# Side-chain replacements in a nanobody against Vibrio TusB

The target is TusB from Vibrio, a small protein known in bacteria as part of a sulfur relay for tRNA modification.

Target sequence: MLHIIQSQQAIKKALFYIVSSDTILLIEDGVYCASQNHEFYQMVSGKNVFALAEDIDARGLRPYTGNDICCIDYSGFVDLTAKNIASMTWV

The site spans strand residues Leu2, Thr23, Phe50, Cys70 and Ile72, loops around Ser21, Asn48, Asn67 and Lys83, and helical residues including Asp79 and Leu80. The binder is a nanobody, which serves as the first lead.

Starting design: QVQLQESGGGLVQPGGSLRLSCAASGFTFDIRYERWYRQAPGEEREFVAFISRRTGEANYADSVKGRFTISRDNGKNTLYLQMNSLKPEDTAVYFCVAYDLGLIASWGQGTQVTVSS

The predicted pose of the binder on its target:
């Protein structure tokens, strides 16, 4: 299952429902969790975690982004939503 | 799901090298991203490396950077992990993971790497 995390605090709720085979996509303010300096980084580190590159770059987070965070572009993300893929969004 | 099959694990002395392979098969090959993880007994799964199929960009865990190289052969549809300067701390089961268009993860079965003097 894909879990879309739209805010920093949303990861705390989502973790109760994320299993080891699930994927995490950080978007909007959720991308702050990708920063090694953020208090919630340890909640996503080592998991199947991705972040929207446009949101990372818009916030200047690229130099602080953990090595395990795979950044993807916006066009790829748009295609995923158009394919009617099962996901859960956490706000 | 895509079927993944790892190979190339084994027993090696410290300072040695291994190359792991991960072959992908199935009717749907819209794989966008790939990762290697490892897991030692009694420990949590640890990130090793990832690669983007679209850009070829790769990244590594700090503990393996400079020693391990992730790569792919598009013609063989195979992911590789070249592991050099191996240490006892690298002992683990190594898993490949592929992510399709929906970012849905498909996992391999794992291959054991043991680094022992």
């Amino acid at each position: 299952m894909l879990h879309i995390i739209q805010s920093q605090q949303a990861i705390k709720k989502a973790l109760f429902y994320i299993v080891s085979s699930d994927t995490i996509l950080l978007i909007e303010d959720g991308v702050y969790c990708a920063s090694q300096n953020h208090e919630f980084y340890q909640m996503v580190s080592g998991k199947n975690v991705f972040a929207l590159a446009e949101d990372i770059d818009a916030r200047g987070l690229r130099p602080y982004t953990g090595n395990d965070i795979c950044c993807i572009d916006y066009s790829g993300f748009v295609d995923l939503t158009a394919k009617n893929i099962a996901s859960m969004t956490w706000v | 799901q895509v079927q993944l099959q790892e190979s190339g694990g084994g027993l090696v002395q410290p300072g040695g090298s291994l190359r792991l392979s991960c072959a992908a098969s199935g009717f749907t090959f819209d794989i966008r991203y790939e990762r290697w993880y490892r897991q030692a007994p009694g420990e949590e799964r640890e990130f090793v490396a990832f690669i983007s199929r679209r850009t070829g960009e790769a990244n590594y865990a700090d503990s393996v950077k400079g020693r391990f190289t992730i790569s792919r052969d598009n013609g063989k549809n195979t992911l590789y992990l070249q592991m050099n300067s191996l240490k006892p701390e690298d002992t683990a089961v190594y898993f490949c993971v592929a992510y399709d268009l929906g970012l849905i993860a498909s996992w391999g079965q794992g291959t054991q790497v043991t680094v022992s003097s």

All structures and effects on binding described here come from computation, and none is measured. Both chains are numbered sequentially, without an antibody numbering scheme. Replacements are always in the binder, and each mutant is built on and compared with the current lead, the best design up to that point.

## CDR1 at the target's loops

Replacing Arg35 with Tyr in CDR1 is predicted to impair binding greatly. Arg35 hydrogen-bonds to the backbone of target Lys47, Val49 and Asp68 and lies against target Asn48, whereas the mutant has no reliable placement. A rigid phenol probably cannot bridge these loops as a flexible guanidinium side chain does. Arg35 stays.

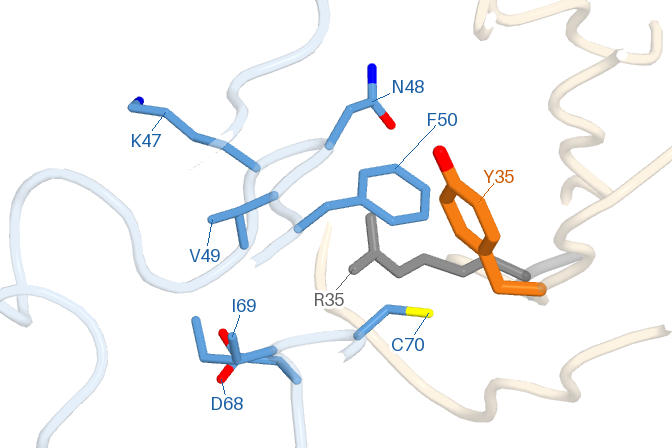
Arg35 to Tyr near target Lys47, Val49 and Asp68, with the old side chain gray, the new one orange and target residues blue. Dashes in these pictures mark polar contacts in a single prediction; the discussion ignores those that don't recur across predictions.

## CDR3 and the strand surface

Tyr99 to Phe with Ala105 to Ser, both in CDR3, is predicted to improve binding. Phe99 gives up a hydrogen bond to target Asn48 but still rests on that residue and target Phe50. Ser105 adds a hydrogen bond to the backbone of target Ser21, which alanine only grazes. Either replacement could account for the gain, and the double mutant becomes the current lead.

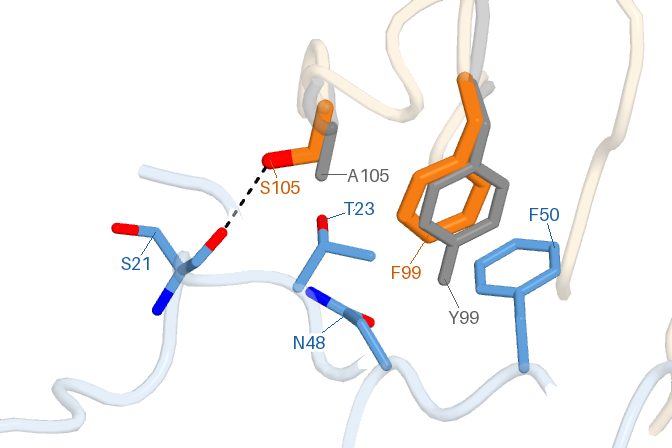
Tyr99 to Phe and Ala105 to Ser, with target Ser21, Thr23, Asn48 and Phe50.

Leu101 to Ala with Ser105 to Pro, also in CDR3, gives a mutant expected to be a much weaker binder. Alanine loses leucine's contact with target Asp79, and proline cannot make the side-chain hydrogen bond to target Ser21. In CDR2, binder Phe50 and Asn59 also lose packing against target Asp68 and Asn67, respectively, suggesting a wider shift. The pair is dropped.

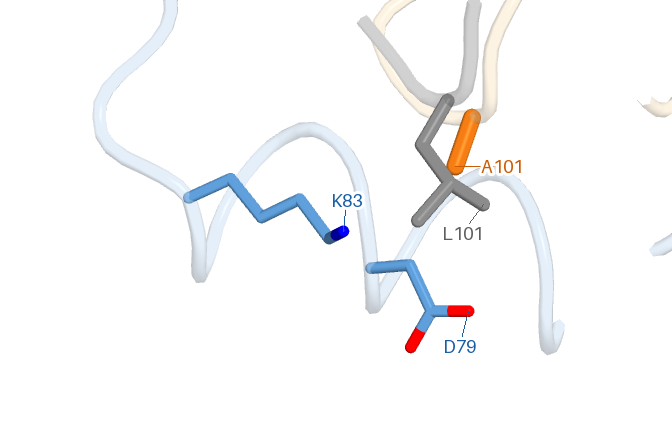
Leu101 to Ala, with target Asp79 and Lys83.

Ser105 to Pro on its own is predicted to impair binding severely. No dependable complex is modelled, so proline alone is enough to harm this lead. Loss of the hydrogen bond to target Ser21, or a stiffer CDR3 backbone, may be responsible. Ser105 is kept.

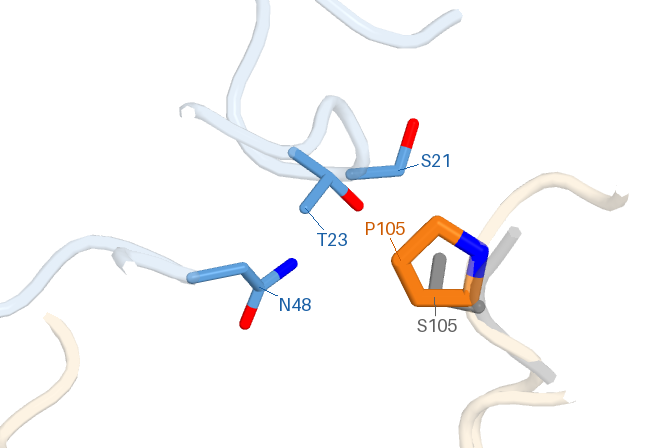
Ser105 to Pro beside target Ser21, Thr23 and Asn48.

With Phe99 to Ser, the expected result is a far weaker binder. Serine still reaches target Phe50 but not target Asn48, which also loses its hydrogen bond to binder Tyr37. Binder Ser105 trades target Ser21 for target Thr23 and Asn48, and binder Arg45 bonds to the backbone of target Ser20. These new polar contacts apparently cannot make up for the missing ring, so Phe99 remains.

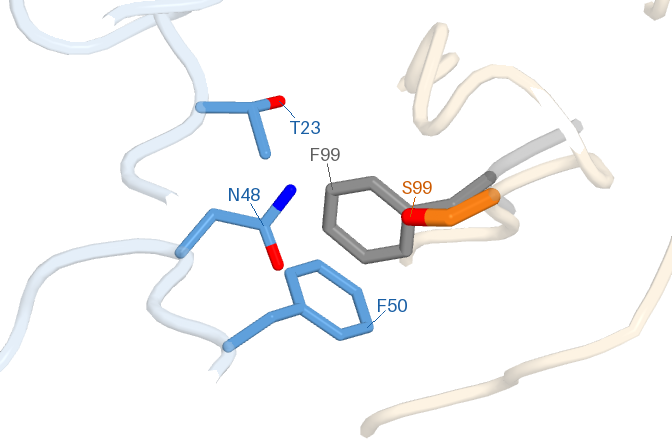
Phe99 to Ser, with target Thr23, Asn48 and Phe50.

Combining Phe50 to Asn in CDR2 with Leu101 to Arg is predicted to impair binding sharply. The mutant cannot be placed with confidence. It removes a ring that covers target Asp68, Ile69 and Cys70, and it puts a long, charged side chain where leucine meets target Asp79. This mutant cannot separate the two effects, and neither replacement is kept.

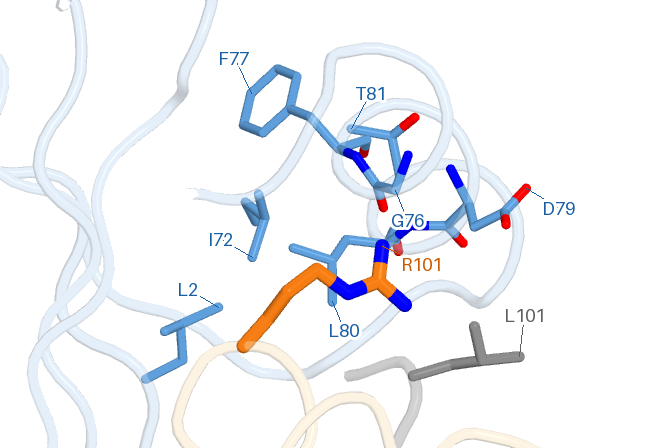
Leu101 to Arg near target Gly76, Asp79 and Leu80.

Gly102 to Phe in CDR3 leaves predicted binding about the same. Glycine makes only glancing contact here, while the new ring lies against target Lys83 and Ile85. Neighboring binder Leu101 loses its contact with target Asp79, so the gain and loss may cancel. The current lead keeps glycine.

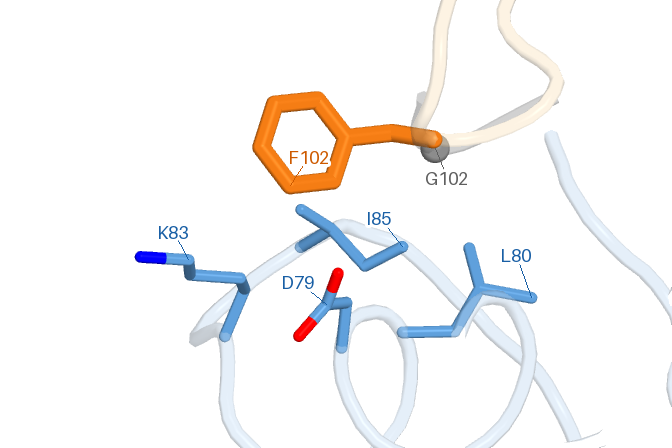
Gly102 to Phe, with target Asp79, Leu80, Lys83 and Ile85.

Phe99 to Leu with Leu101 to Val is expected to give a much weaker binder. Both positions stay hydrophobic, yet no trustworthy binding arrangement emerges. Leucine may lack the flat face that Phe99 offers target Asn48 and Phe50, in keeping with the serine result, although the shorter, branched valine could also contribute. Both are discarded.

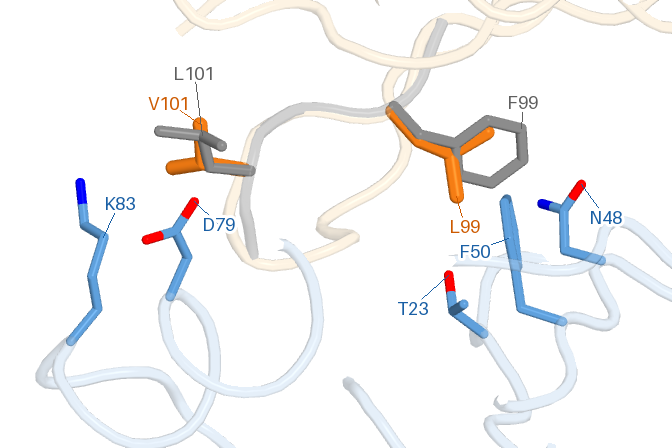
Phe99 to Leu and Leu101 to Val, with target Asn48, Phe50 and Asp79.

## CDR2 and CDR1 around target Asn67 to Ile72

Changing Asn59 to Ser in CDR2 has no appreciable effect on predicted binding. Serine preserves the hydrogen bond to the backbone of target Asn67 but loses the packing against that residue, while binder Arg45 gains a bond to the backbone of target Ser20. A smaller polar side chain seems adequate here, but Asn59 is retained.

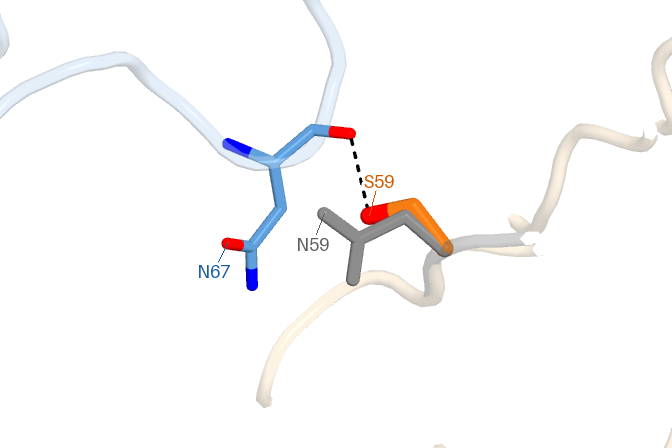
Asn59 to Ser beside target Asn67.

Tyr33 to Trp in CDR1 is predicted to impair binding greatly. Tyrosine sits on the strand surface formed by target Phe50, Cys70 and Ile72, and with tryptophan the complex becomes uncertain. The larger indole may not fit this space, despite being aromatic. Tyr33 stays.

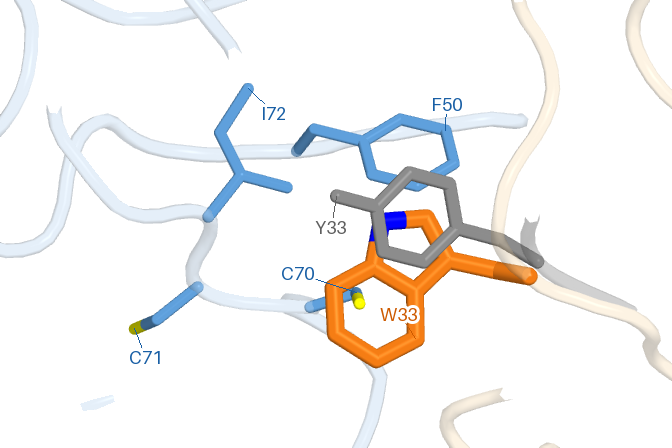
Tyr33 to Trp, with target Phe50, Cys70 and Ile72.

The single replacement of binder Phe50 with Asn is expected to yield a far weaker binder. As when it is paired with Arg101, the mutant finds no reliable position on the target. A small polar amide is probably a poor substitute for the ring over target Asp68, Ile69 and Cys70, and the current lead is unchanged.

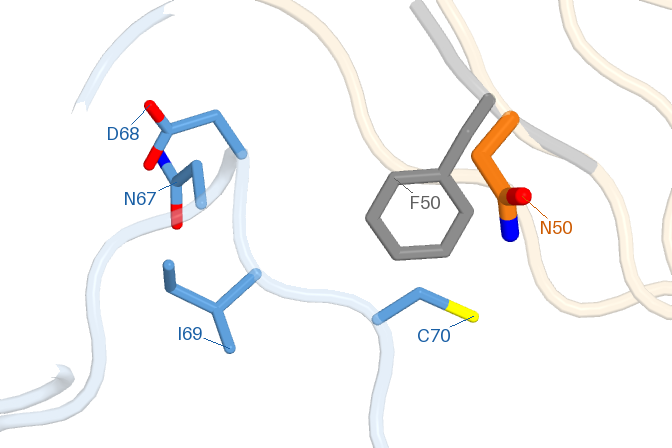
Binder Phe50 to Asn, with target Asp68, Ile69 and Cys70.

## CDR3 and its neighbors, from the helix to target Ser21

For Leu101 to Ile with Gly102 to Pro, a large loss of binding is predicted. The model offers no credible complex, so the fate of the contact with target Asp79 is unknown. A branched residue followed by proline restricts the backbone and may distort the loop just ahead of binder Leu103, which lies on target Leu2, Thr23, Phe50 and Leu80. The pair is set aside.

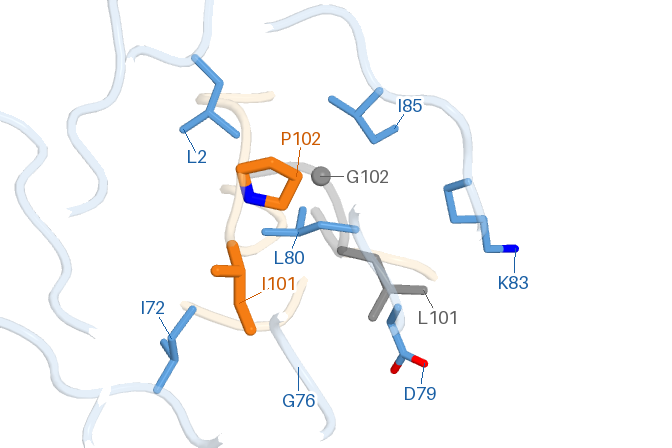
Leu101 to Ile and Gly102 to Pro near target Asp79, Leu80 and Ile85.

Ser52 to Thr in CDR2 with Leu101 to Ala is expected to give a stronger binder. Thr52 just reaches target Cys70, where serine has no consistent contact. Ala101 only brushes the target, but binder Arg32 now forms a salt bridge with target Asp79, against which leucine had rested. The smaller side chain may open access to this carboxylate, although the pairing prevents crediting either replacement alone. This mutant becomes the current lead.

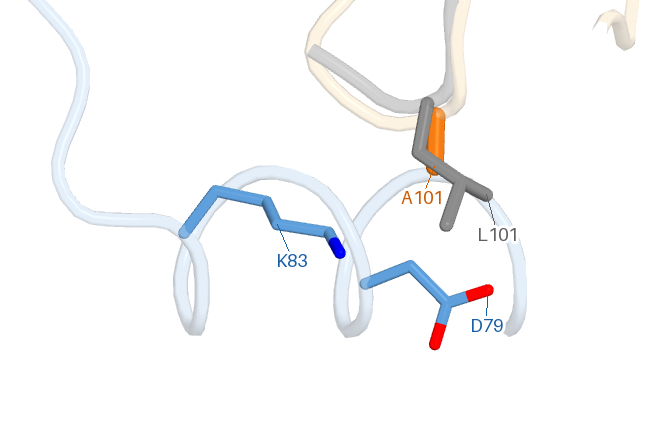
Leu101 to Ala beside target Asp79 and Lys83.

Ser105 to Pro, now made alongside Thr52 and Ala101, is predicted to improve binding. In this background serine already lacks its hydrogen bond to target Ser21, so proline may have less to take away. Proline lightly touches target Ser21, Thr23 and Asn48, which does little to explain the gain. Only Thr52 distinguishes this mutant from the earlier, much poorer one carrying Ala101 and Pro105, so these replacements appear interdependent. Pro105 joins the current lead.

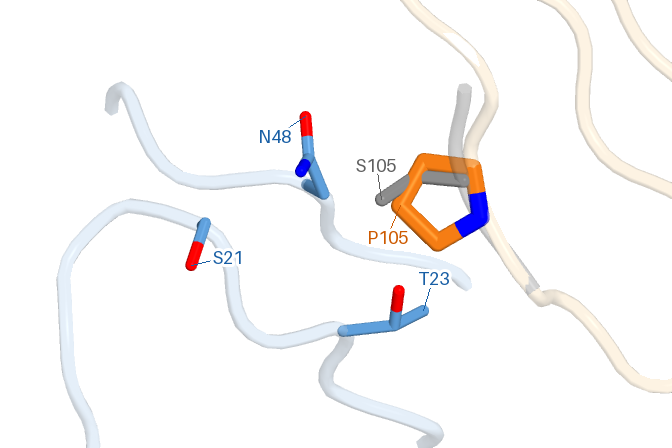
Ser105 to Pro, with target Ser21, Thr23 and Asn48.

Glu57 to Gln in CDR2 with Gly102 to Asp is predicted to impair binding. Gln57 loses glutamate's faint contact with target Arg62. Asp102 forms a salt bridge with target Lys83 and meets target Ile85, but the bridges from binder Asp30 to target Lys83 and from binder Arg32 to target Asp79 disappear. The new carboxylate may compete with an existing charge network, and added contacts at binder Tyr33 and Asn59 do not offset the loss. Neither replacement is adopted.

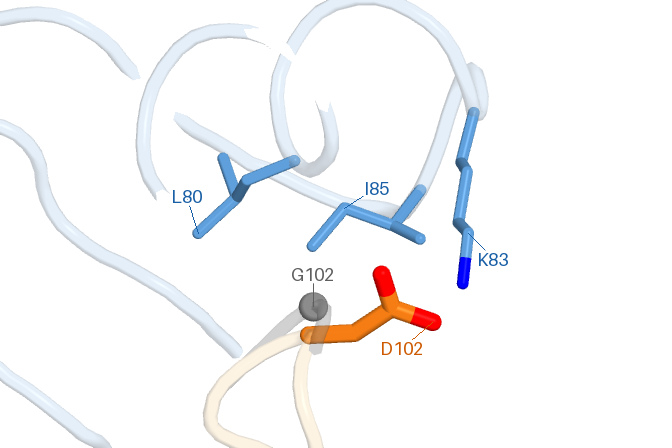
Gly102 to Asp, with target Leu80, Lys83 and Ile85.

## Binder positions 33 and 50 over the target's strands

Tyr33 to Arg with binder Phe50 to Tyr is expected to produce a much weaker binder. Arg33 still lies on target Phe50 and Ile72 and also reaches target Cys70, while Tyr50 keeps target Ile69 and Cys70 but loses target Asp68. Much of the contact survives, so the cost may come from burying a charge or a hydroxyl on a largely nonpolar surface. The original rings are kept.

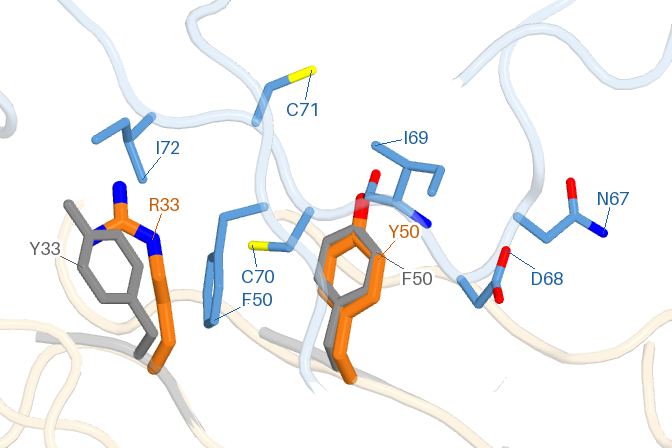
Tyr33 to Arg and binder Phe50 to Tyr, with target Phe50, Asp68, Cys70 and Ile72.

Asp30 to Gln with Tyr33 to Glu, both in CDR1, is predicted to impair binding severely. Neutral Gln30 loses the salt bridge to target Lys83, and Glu33 touches target Phe50 and Cys70 but no longer target Ile72. The bridge from binder Arg32 to target Asp79 is also lost. Both the broken ion pairs and a carboxylate on nonpolar residues are plausible causes, and the mutant is dropped.

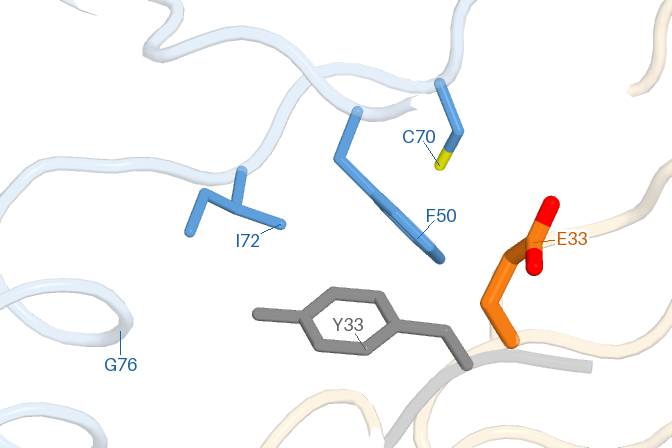
Tyr33 to Glu, with target Phe50, Cys70 and Ile72.

Tyr33 to Lys alone gives an expected binder far weaker than the current lead. Like glutamate, lysine contacts target Phe50 and Cys70 but leaves target Ile72, and binder Arg32 again loses target Asp79. Tyrosine may therefore both cover the strands and hold CDR1 in place for that salt bridge. It is retained.

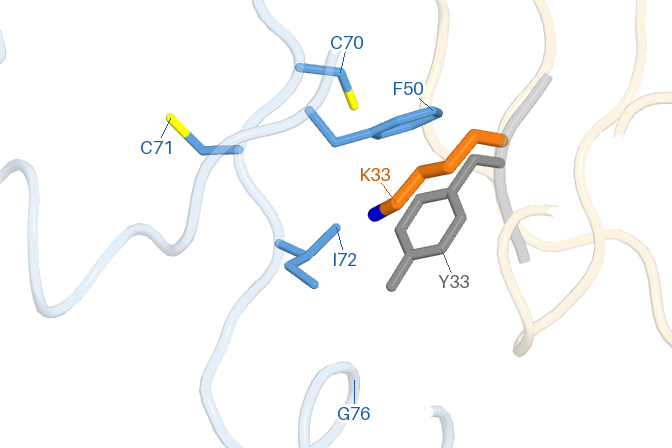
Tyr33 to Lys, with target Phe50, Cys70 and Ile72.

Tyr33 to Ser with binder Phe50 to Val is predicted to impair binding greatly. Ser33 keeps target Phe50 but loses target Ile72, and Val50 keeps target Cys70 but loses target Asp68 and Ile69. The short side chains probably leave this surface underfilled, and neither is carried forward.

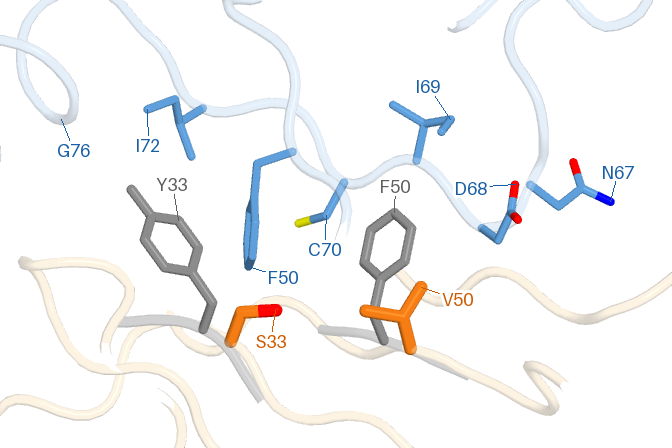
Tyr33 to Ser and binder Phe50 to Val, with target Phe50, Asp68, Ile69, Cys70 and Ile72.

## The resulting interface

The best design carries Ser52 to Thr, Tyr99 to Phe, Leu101 to Ala and Ala105 to Pro, the last by way of serine. It is expected to be a much stronger binder than the starting nanobody, and its interface is modelled with confidence.

Final design: QVQLQESGGGLVQPGGSLRLSCAASGFTFDIRYERWYRQAPGEEREFVAFITRRTGEANYADSVKGRFTISRDNGKNTLYLQMNSLKPEDTAVYFCVAFDAGLIPSWGQGTQVTVSS

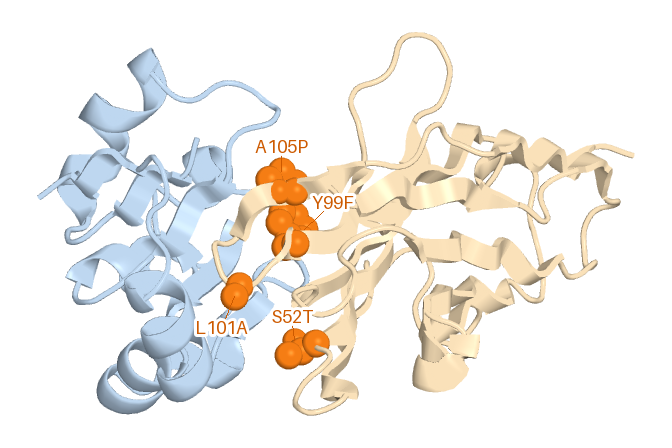
The whole final complex, with the target pale blue, the binder pale orange and the side chains that differ from the start as orange spheres.

The predictions favor a closely fitted aromatic cover for the target's strands: binder Tyr33 on target Phe50 and Ile72, binder Phe50 on target Asp68 to Cys70, and binder Phe99 on target Asn48 and Phe50. Binder Leu103, never varied, extends this hydrophobic contact to target Leu2, Leu25 and Leu80.

Around this core, the models favor polar partners. Binder Arg35 bonds to the backbone of target Val49 and Asp68, binder Tyr37 to target Asn48, and binder Tyr60 and Asp62 to target Asn67. Binder Asp30, Arg32 and Arg54 pair with target Lys83, Asp79 and Asp73, respectively. Of these positions, only 35 is tested alone. A small Ala101 and Pro105 are favored in combination with Thr52, while Ser59 and Phe102 are tolerated without predicted benefit.

The predictions argue against tyrosine at 35, tryptophan or a charge at 33, and small polar residues at 50 or 99. They also caution against adding a salt bridge that displaces existing ones, and against judging proline at 105 apart from the rest of the design.